Side-chain swaps in a nanobody against a PilT domain protein

The target was a PilT protein domain protein from Leptospiraceae. Every structure here is a computed model, and every binding outcome is a prediction rather than a measurement.

Target sequence: MTYLLDTRALIWFLTEPKKISGKTMKRLLMPETSVYFSSISFWEISLKFSIGKLNLKGGGPDSLLEAAKEQGFKFITVSEQDALGFANVPRHIHSDPFDRMLIWQAVSRGLTLVSAEAQLSEYQALGLKWVW

Starting nanobody: DVQLQASGGGSVQAGGSLRLSCVASQNIFSSKFTGWYRQVPGSQRERVALIHYDFTGYAGSVEGRFTISRDNAKNSIYLQMNNLKPEDSAVYYCRASFFSDYWGQGTQVTVSS

The two are predicted to dock like this:
């Protein structure tokens, strides 16, 4: 199983795991599970942290990045193909560009998105797979 | 300066049980990713069991046979290993990580057929 954590799932897995389902937590803690996280999430984290809209326990965005890497999670960046393909994600369902990029990165790489966002079923035709 | 000390290894016949212990010199296990790894000579270290807060995860090869637990009052984690098999023979290491990365020295487990 190969997962991509959305921004909130990444933060919660590392610092507030009670907010994630027990089933998903068990899966994420298995060594056989491949888990990715995106540079888009860290742009969102850094932005929100810098303007006071996000409080992080145990340090700032840099500490969170190192914690994710220590767990063997794999970092993906925004490629040229991501930047252009982002437009394939309909705006009328989700207007938040961070969410839309994460959806596209999951779809384009065949990753299962870990997310509690509403209306993810609207992206099944795009090929999105997700869990919570 | 945090030190982890693993113990409880030994020799046992297939089907037997062992309980591994890992004690930390300071209270570090409550909010860290903590767990057990094992290494057979000539192979990479593999993760066997992990506990984070109250959530646990196991390698498929040991699920149902091994149980990780934590006692914060004793600064300790444990690995209960039941129905042991010869392929479980390895050096077992405890680890605690999150903003820091600590490893125990290891304890040998040998399972005879």
């Amino acid at each position: 199983m190969t997962y991509l954590l959305d921004t909130r799932a990444l933060i919660w897995f590392l610092t507030e795991p009670k907010k994630i389902s027990g089933k998903t937590m068990k899966r994420l803690l298995m060594p056989e599970t491949s888990v990715y996280f995106s540079s888009i999430s860290f742009w969102e984290i850094s932005l929100k942290f810098s303007i006071g809209k996000l409080n992080l326990k145990g340090g700032g965005p840099d500490s969170l990045l190192e914690a994710a890497k220590e767990q063997g999670f794999k970092f993906i960046t925004v490629s040229e193909q991501d930047a252009l393909g982002f437009a394939n994600v309909p705006r009328h369902i989700h207007s938040d560009p961070f969410d839309r990029m994460l959806i596209w990165q999951a779809v384009s790489r065949g990753l299962t998105l870990v997310s509690a966002e509403a209306q993810l079923s609207e992206y099944q035709a795009l090929g999105l797979k997700w869990v919570w | 300066d945090v030190q982890l000390q693993a113990s409880g290894g030994g020799s046992v016949q297939a089907g037997g049980s062992l309980r591994l212990s890992c004690v930390a010199s300071q209270n570090i296990f409550s909010s860290k990713f903590t767990g057990w790894y094992r290494q057979v000579p000539g192979s990479q270290r593999e993760r066997v069991a992990l506990i984070h807060y109250d959530f646990t995860g196991y390698a498929g090869s040991v699920e149902g046979r091994f149980t990780i637990s934590r006692d914060n009052a004793k600064n300790s984690i444990y690995l209960q290993m039941n129905n042991l098999k010869p392929e479980d023979s390895a050096v077992y290491y405890c680890r605690a990580s999150f903003f820091s990365d600590y490893w125990g020295q290891g304890t040998q487990v040998t399972v005879s057929s």

Residues are numbered sequentially along each chain, not by an antibody scheme. The nanobody lay across a mostly helical face. Its CDR1 residue Phe33 packed against target Phe13, Leu14, Leu29 and Gln71. In CDR2, His52 and Tyr53 hydrogen-bonded to the target backbone at residues 13 to 15, with Phe55 alongside. CDR3 met the helix bearing target Ser63 to Gln71, and the framework reached target Lys26, Pro31 and Glu32. Each variant was compared with its parent, the best design up to that point.

The first swap was D101S, at a CDR3 aspartate with no steady target contact. Predicted call: greatly reduced binding. The variant could not be placed reliably on the target, and the contacts did not explain why.

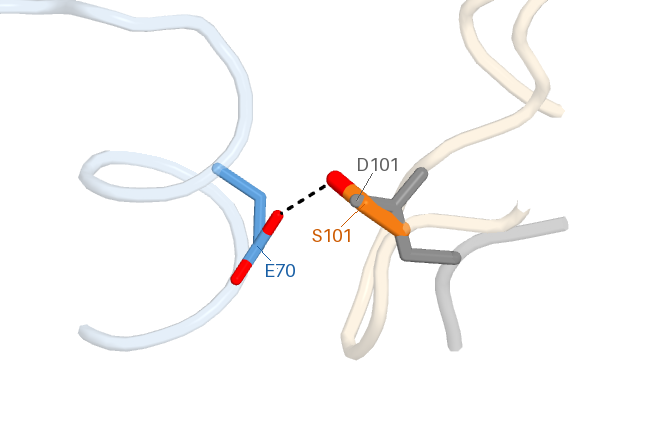
D101S near target Glu70, with the old side chain gray, the new one orange and target residues blue. In every panel, a dashed line is a polar contact in that particular model; a bond that most other predictions lack is treated as absent in the text.

Y53A+F55Y+G57V changed CDR2. Tyr53 had bonded to the backbone of target Thr15 and touched Pro17, Phe55 had covered target Pro17, Lys18, Gly22 and Met25, and Gly57 had grazed target Leu29. Introduced together, the swaps severely impaired predicted binding. No dependable pose emerged. Lost aromatic packing or crowding may have contributed, but no single swap could be blamed.

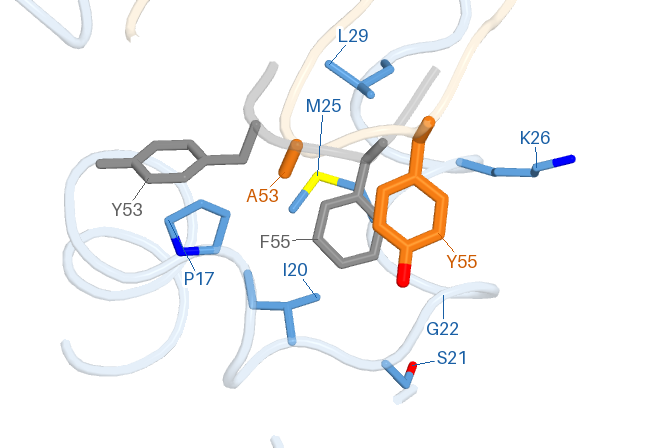
F55Y and Y53A, with target residues including Pro17, Gly22 and Met25.

G57Q replaced only the glycine that grazed target Leu29. It was predicted to strongly disfavor complex formation. The model settled on no clear arrangement. Glycine takes little room and permits unusual backbone angles, and either property may have mattered here.

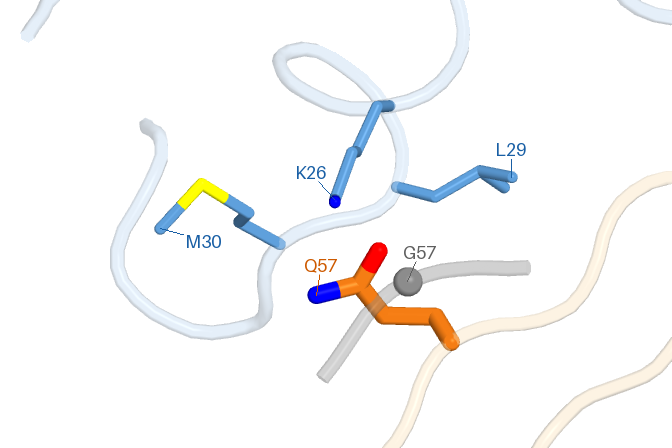
G57Q beside target Lys26, Leu29 and Met30.

F33V+F98L+F99Y altered Phe33, in its largely hydrophobic patch, and two CDR3 rings. Phe98 had touched target Leu14 and Ala67, Phe99 had touched target Gly58 and Ser63, and both had backbone bonds to target Glu70. Following these swaps, the target was expected to be bound far worse than by the parent. The pose was uncertain. Shrinking two rings could have left gaps, though the effects were not separable.

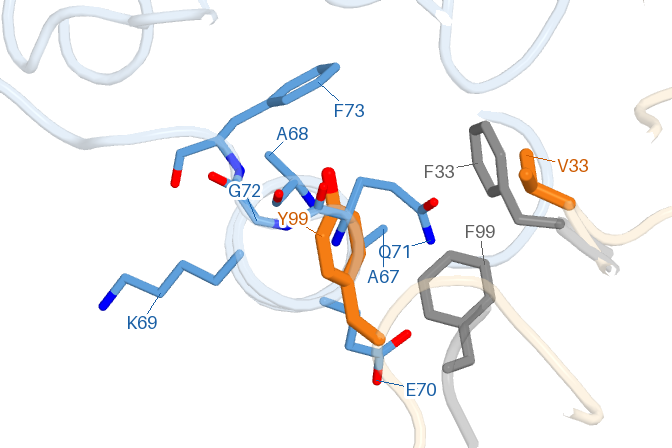
F99Y and F33V laid onto the earlier design's pose, with target Ala67 through Phe73.

T56A trimmed a CDR2 threonine that brushed target Lys26 and Leu29. The prediction was an improvement on the parent. Alanine brushed the same residues, so the contacts offered no explanation, though losing a branched side chain may have eased the loop's fit. T56A was carried forward.

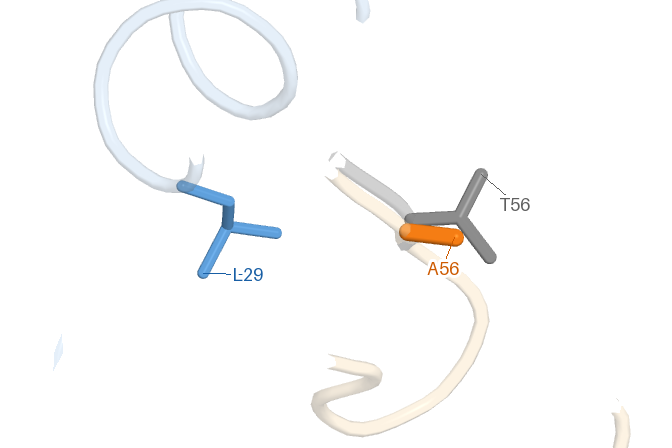
T56A next to target Leu29.

Y53N replaced the tyrosine that bonded to target Thr15 and lay against Pro17. Relative to the parent, the variant was predicted to bind worse. Asparagine touched target Pro17 and Lys18 but made no bond to Thr15, and binder Phe98 lost its backbone bond to target Glu70. A small amide presumably covered the proline less well than an aromatic ring.

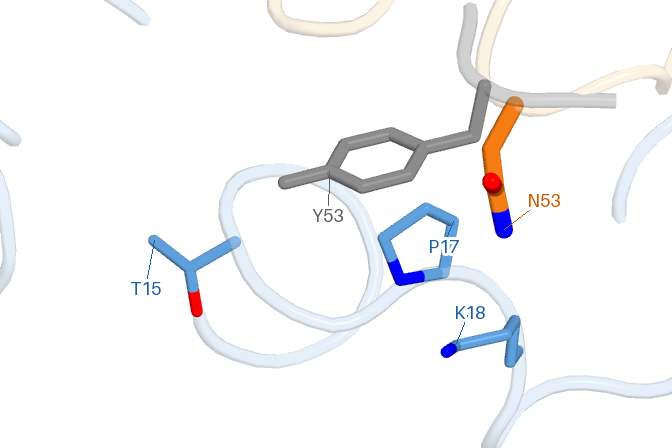
Y53N with target Thr15, Pro17 and Lys18.

Next came S100P, at a CDR3 serine in slight contact with target Glu70. Predicted call: much weaker binding. Proline made no steady contact, and binder Phe99 moved from target Gly58 toward Glu66. New links from binder Arg47 to target Gln71 and binder Asp54 to target Lys18 did not compensate. Proline's rigid backbone may have distorted the loop.

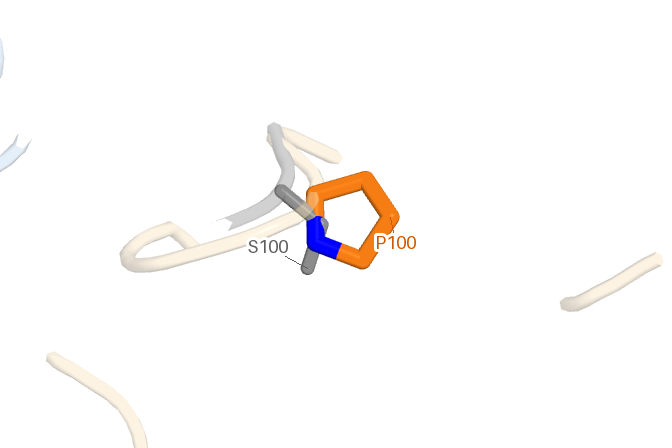
S100P, with no target residue close enough to be drawn.

F99E put an acid in place of the ring resting on target Gly58 and Ser63. In this binder, it sharply impaired modelled binding. The glutamate only skimmed target Glu70. Despite some gains elsewhere, binder His52 and Phe98 lost contacts with target Leu14, and Phe98 lost its bond to target Glu70. In this setting, the acid apparently gave up packing without finding a polar partner.

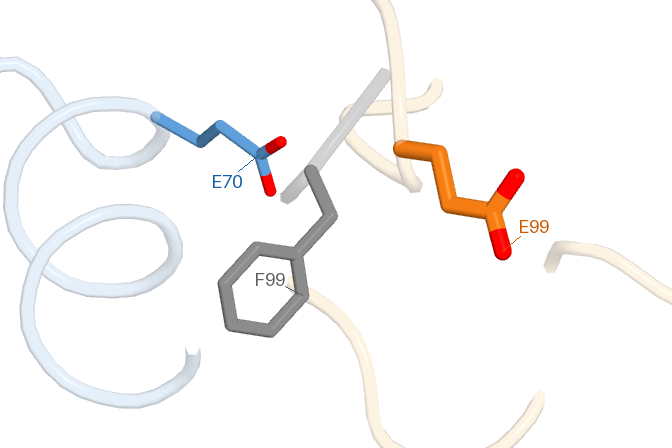
F99E near target Glu70, with the old binder laid onto the new pose.

K32W+F98W+F99E combined that swap with two tryptophans. Lys32 in CDR1 had no steady contact, Phe98 touched target Leu14 and Ala67, and Phe99 touched target Gly58 and Ser63. The combination was computed to favor complex formation. Trp98 kept the old packing and added target Thr15, while Glu99 now hydrogen-bonded to target Ser63 and lay against Glu66. Binder Arg47 gained a bond to the backbone of target Met30. Trp32 made no steady contact. The larger ring at 98 may have seated the loop so that glutamate found a partner, but neither tryptophan was tested alone. All three swaps were kept.

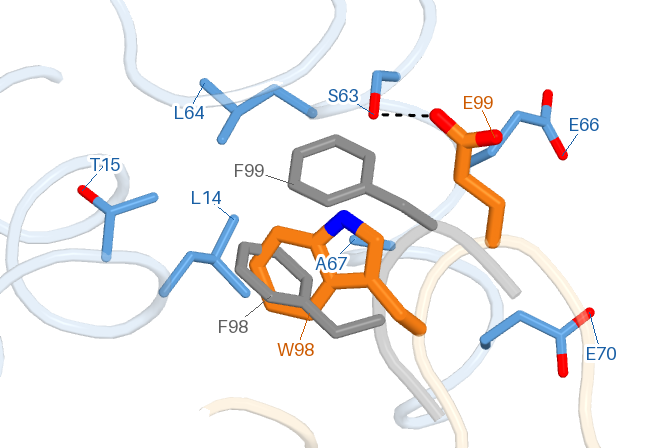
F98W and F99E, with target residues including Leu14, Thr15, Ser63, Glu66 and Ala67.

H52T replaced the CDR2 histidine bonded to the backbone of target Phe13 and Leu14. Following the swap, the target was predicted to be held far more weakly. No trustworthy pose remained. Threonine can form hydrogen bonds too, but was probably too short to make these.

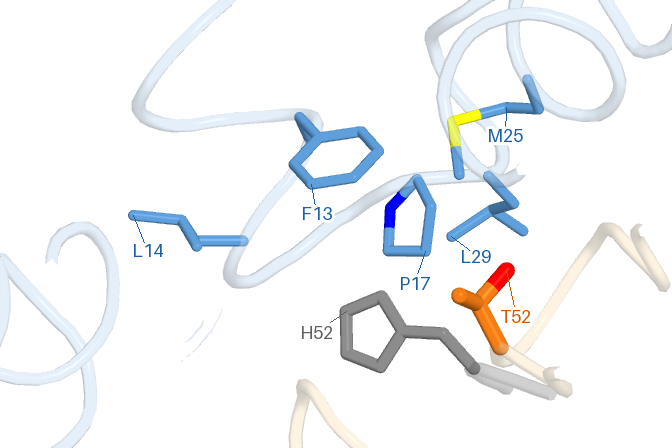
H52T laid onto the earlier design's pose, with target residues including Phe13, Leu14 and Pro17.

D101S came up again, with Asp101 now sitting close to the like charge of target Glu70. The computed result was an improvement on the parent. Ser101 bonded to Glu70 through both backbone and side chain, and binder Trp98 gained a backbone bond to target Gln71. Repulsion seemed to have given way to hydrogen bonding. The starting design had shown no such repulsion to relieve, which may partly explain the opposite outcome there. D101S joined the parent.

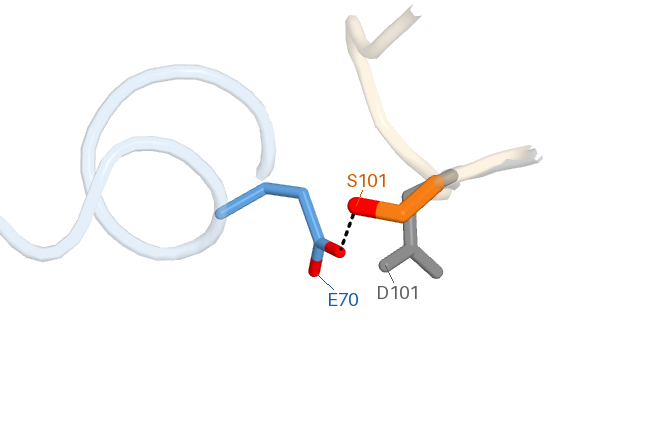
D101S beside target Glu70.

Y53F removed the hydroxyl from the tyrosine that bonded to target Thr15 and packed against Thr15 and Pro17. Relative to the parent, the variant was expected to bind about the same. The bond disappeared, the packing stayed, and binder Trp98 gained a bond to target Ser63. Taken with Y53N, this suggested that the ring mattered more than the hydroxyl. The parent kept tyrosine.

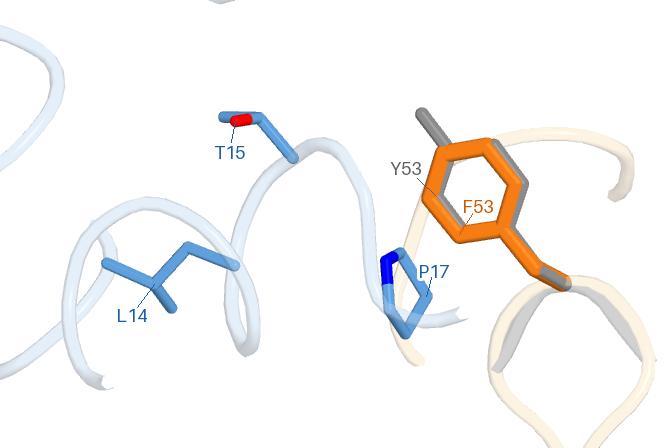
Y53F with target Leu14, Thr15 and Pro17.

A56T+Y58H+S100G changed three lightly engaged residues: Ala56 by target Lys26 and Leu29, Tyr58 by target Met30 to Glu32, and Ser100 by target Glu70. Predicted call: reduced binding. The same faint contacts persisted and gave no explanation. Restoring Thr56 undid an earlier gain, but the other swaps could also have contributed.

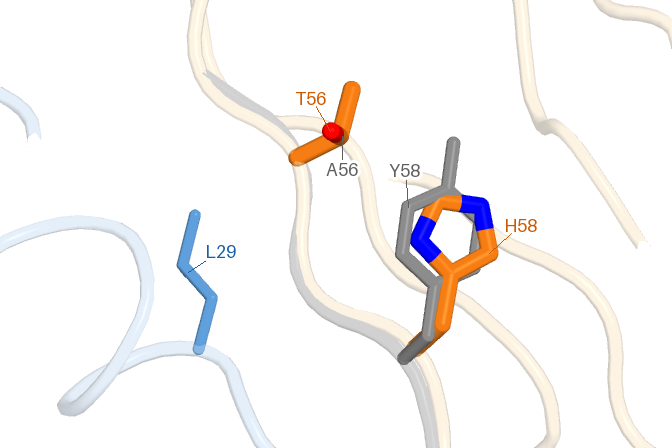
Y58H and A56T, with target Leu29.

S97L replaced the CDR3 serine that hydrogen-bonded to target Gln71. When introduced, it impaired predicted binding. Leucine packed against target Glu70 instead, and binder Arg95, Trp98 and Ser101 each lost a bond to target Glu70 or Gln71. A bulky nonpolar group had likely disrupted this polar network.

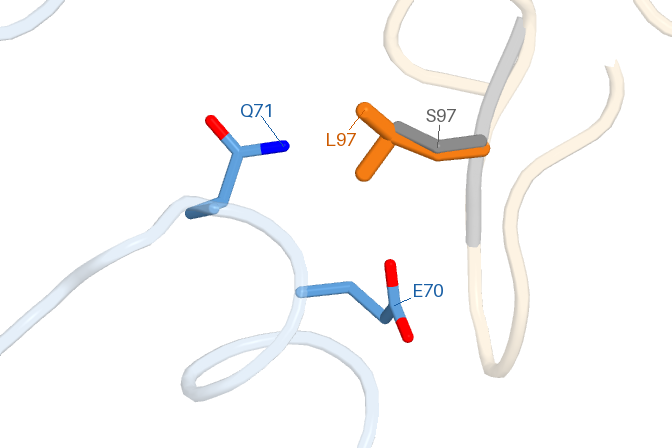
S97L with target Glu70 and Gln71.

A59S added a hydroxyl to the CDR2 alanine resting on target Pro31. It was predicted to leave complex formation about unchanged. Serine touched the same proline and gained no bond, suggesting that either small residue would serve. Alanine stayed.

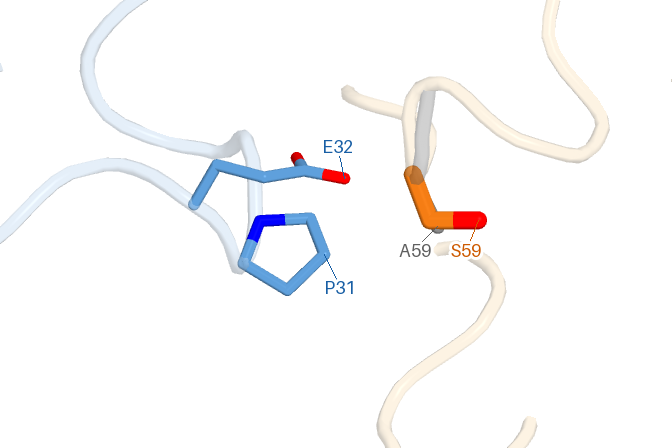
A59S beside target Pro31 and Glu32.

The best design carried K32W+T56A+F98W+F99E+D101S. It was predicted to bind far better than the start, with a confidently modelled interface.

Final nanobody: DVQLQASGGGSVQAGGSLRLSCVASQNIFSSWFTGWYRQVPGSQRERVALIHYDFAGYAGSVEGRFTISRDNAKNSIYLQMNNLKPEDSAVYYCRASWESSYWGQGTQVTVSS

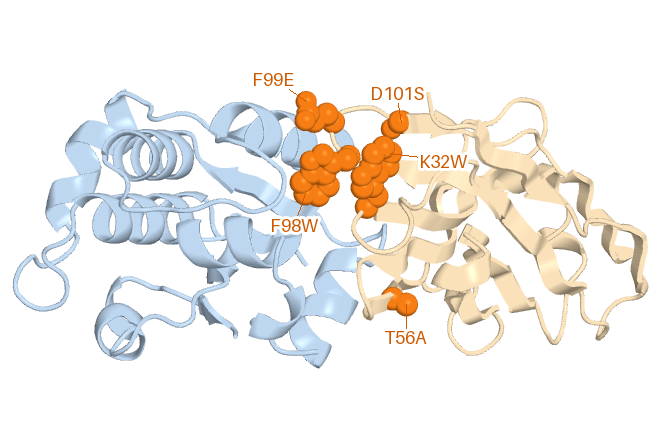
The final complex, with the target pale blue, the binder pale orange and side chains that differ from the start as orange spheres.

The predictions favored aromatic cover over the target's nonpolar surface around Leu14, Pro17, Met25 and Leu29. Binder Phe33, Phe55 and Trp98 supplied much of it, though none was tested alone, and position 53 accepted tyrosine or phenylalanine. His52 was favored for reaching the backbone of target Phe13 and Leu14. In the rest of CDR2, the models preferred alanine at 56, glycine at 57 and a small residue at 59, near where binder Arg47 and Gly60 bonded to target residues 29 to 32.

Around target Glu70 and Gln71, the predictions favored polar partners: binder Arg95 for a salt bridge, and serines at 97 and 101 for hydrogen bonds. Glu99 and Ser101 were favored only in the company of other swaps. The models argued against shortening 52 or 53, enlarging 57, placing leucine at 97 or proline at 100, and leaving an acid close to target Glu70.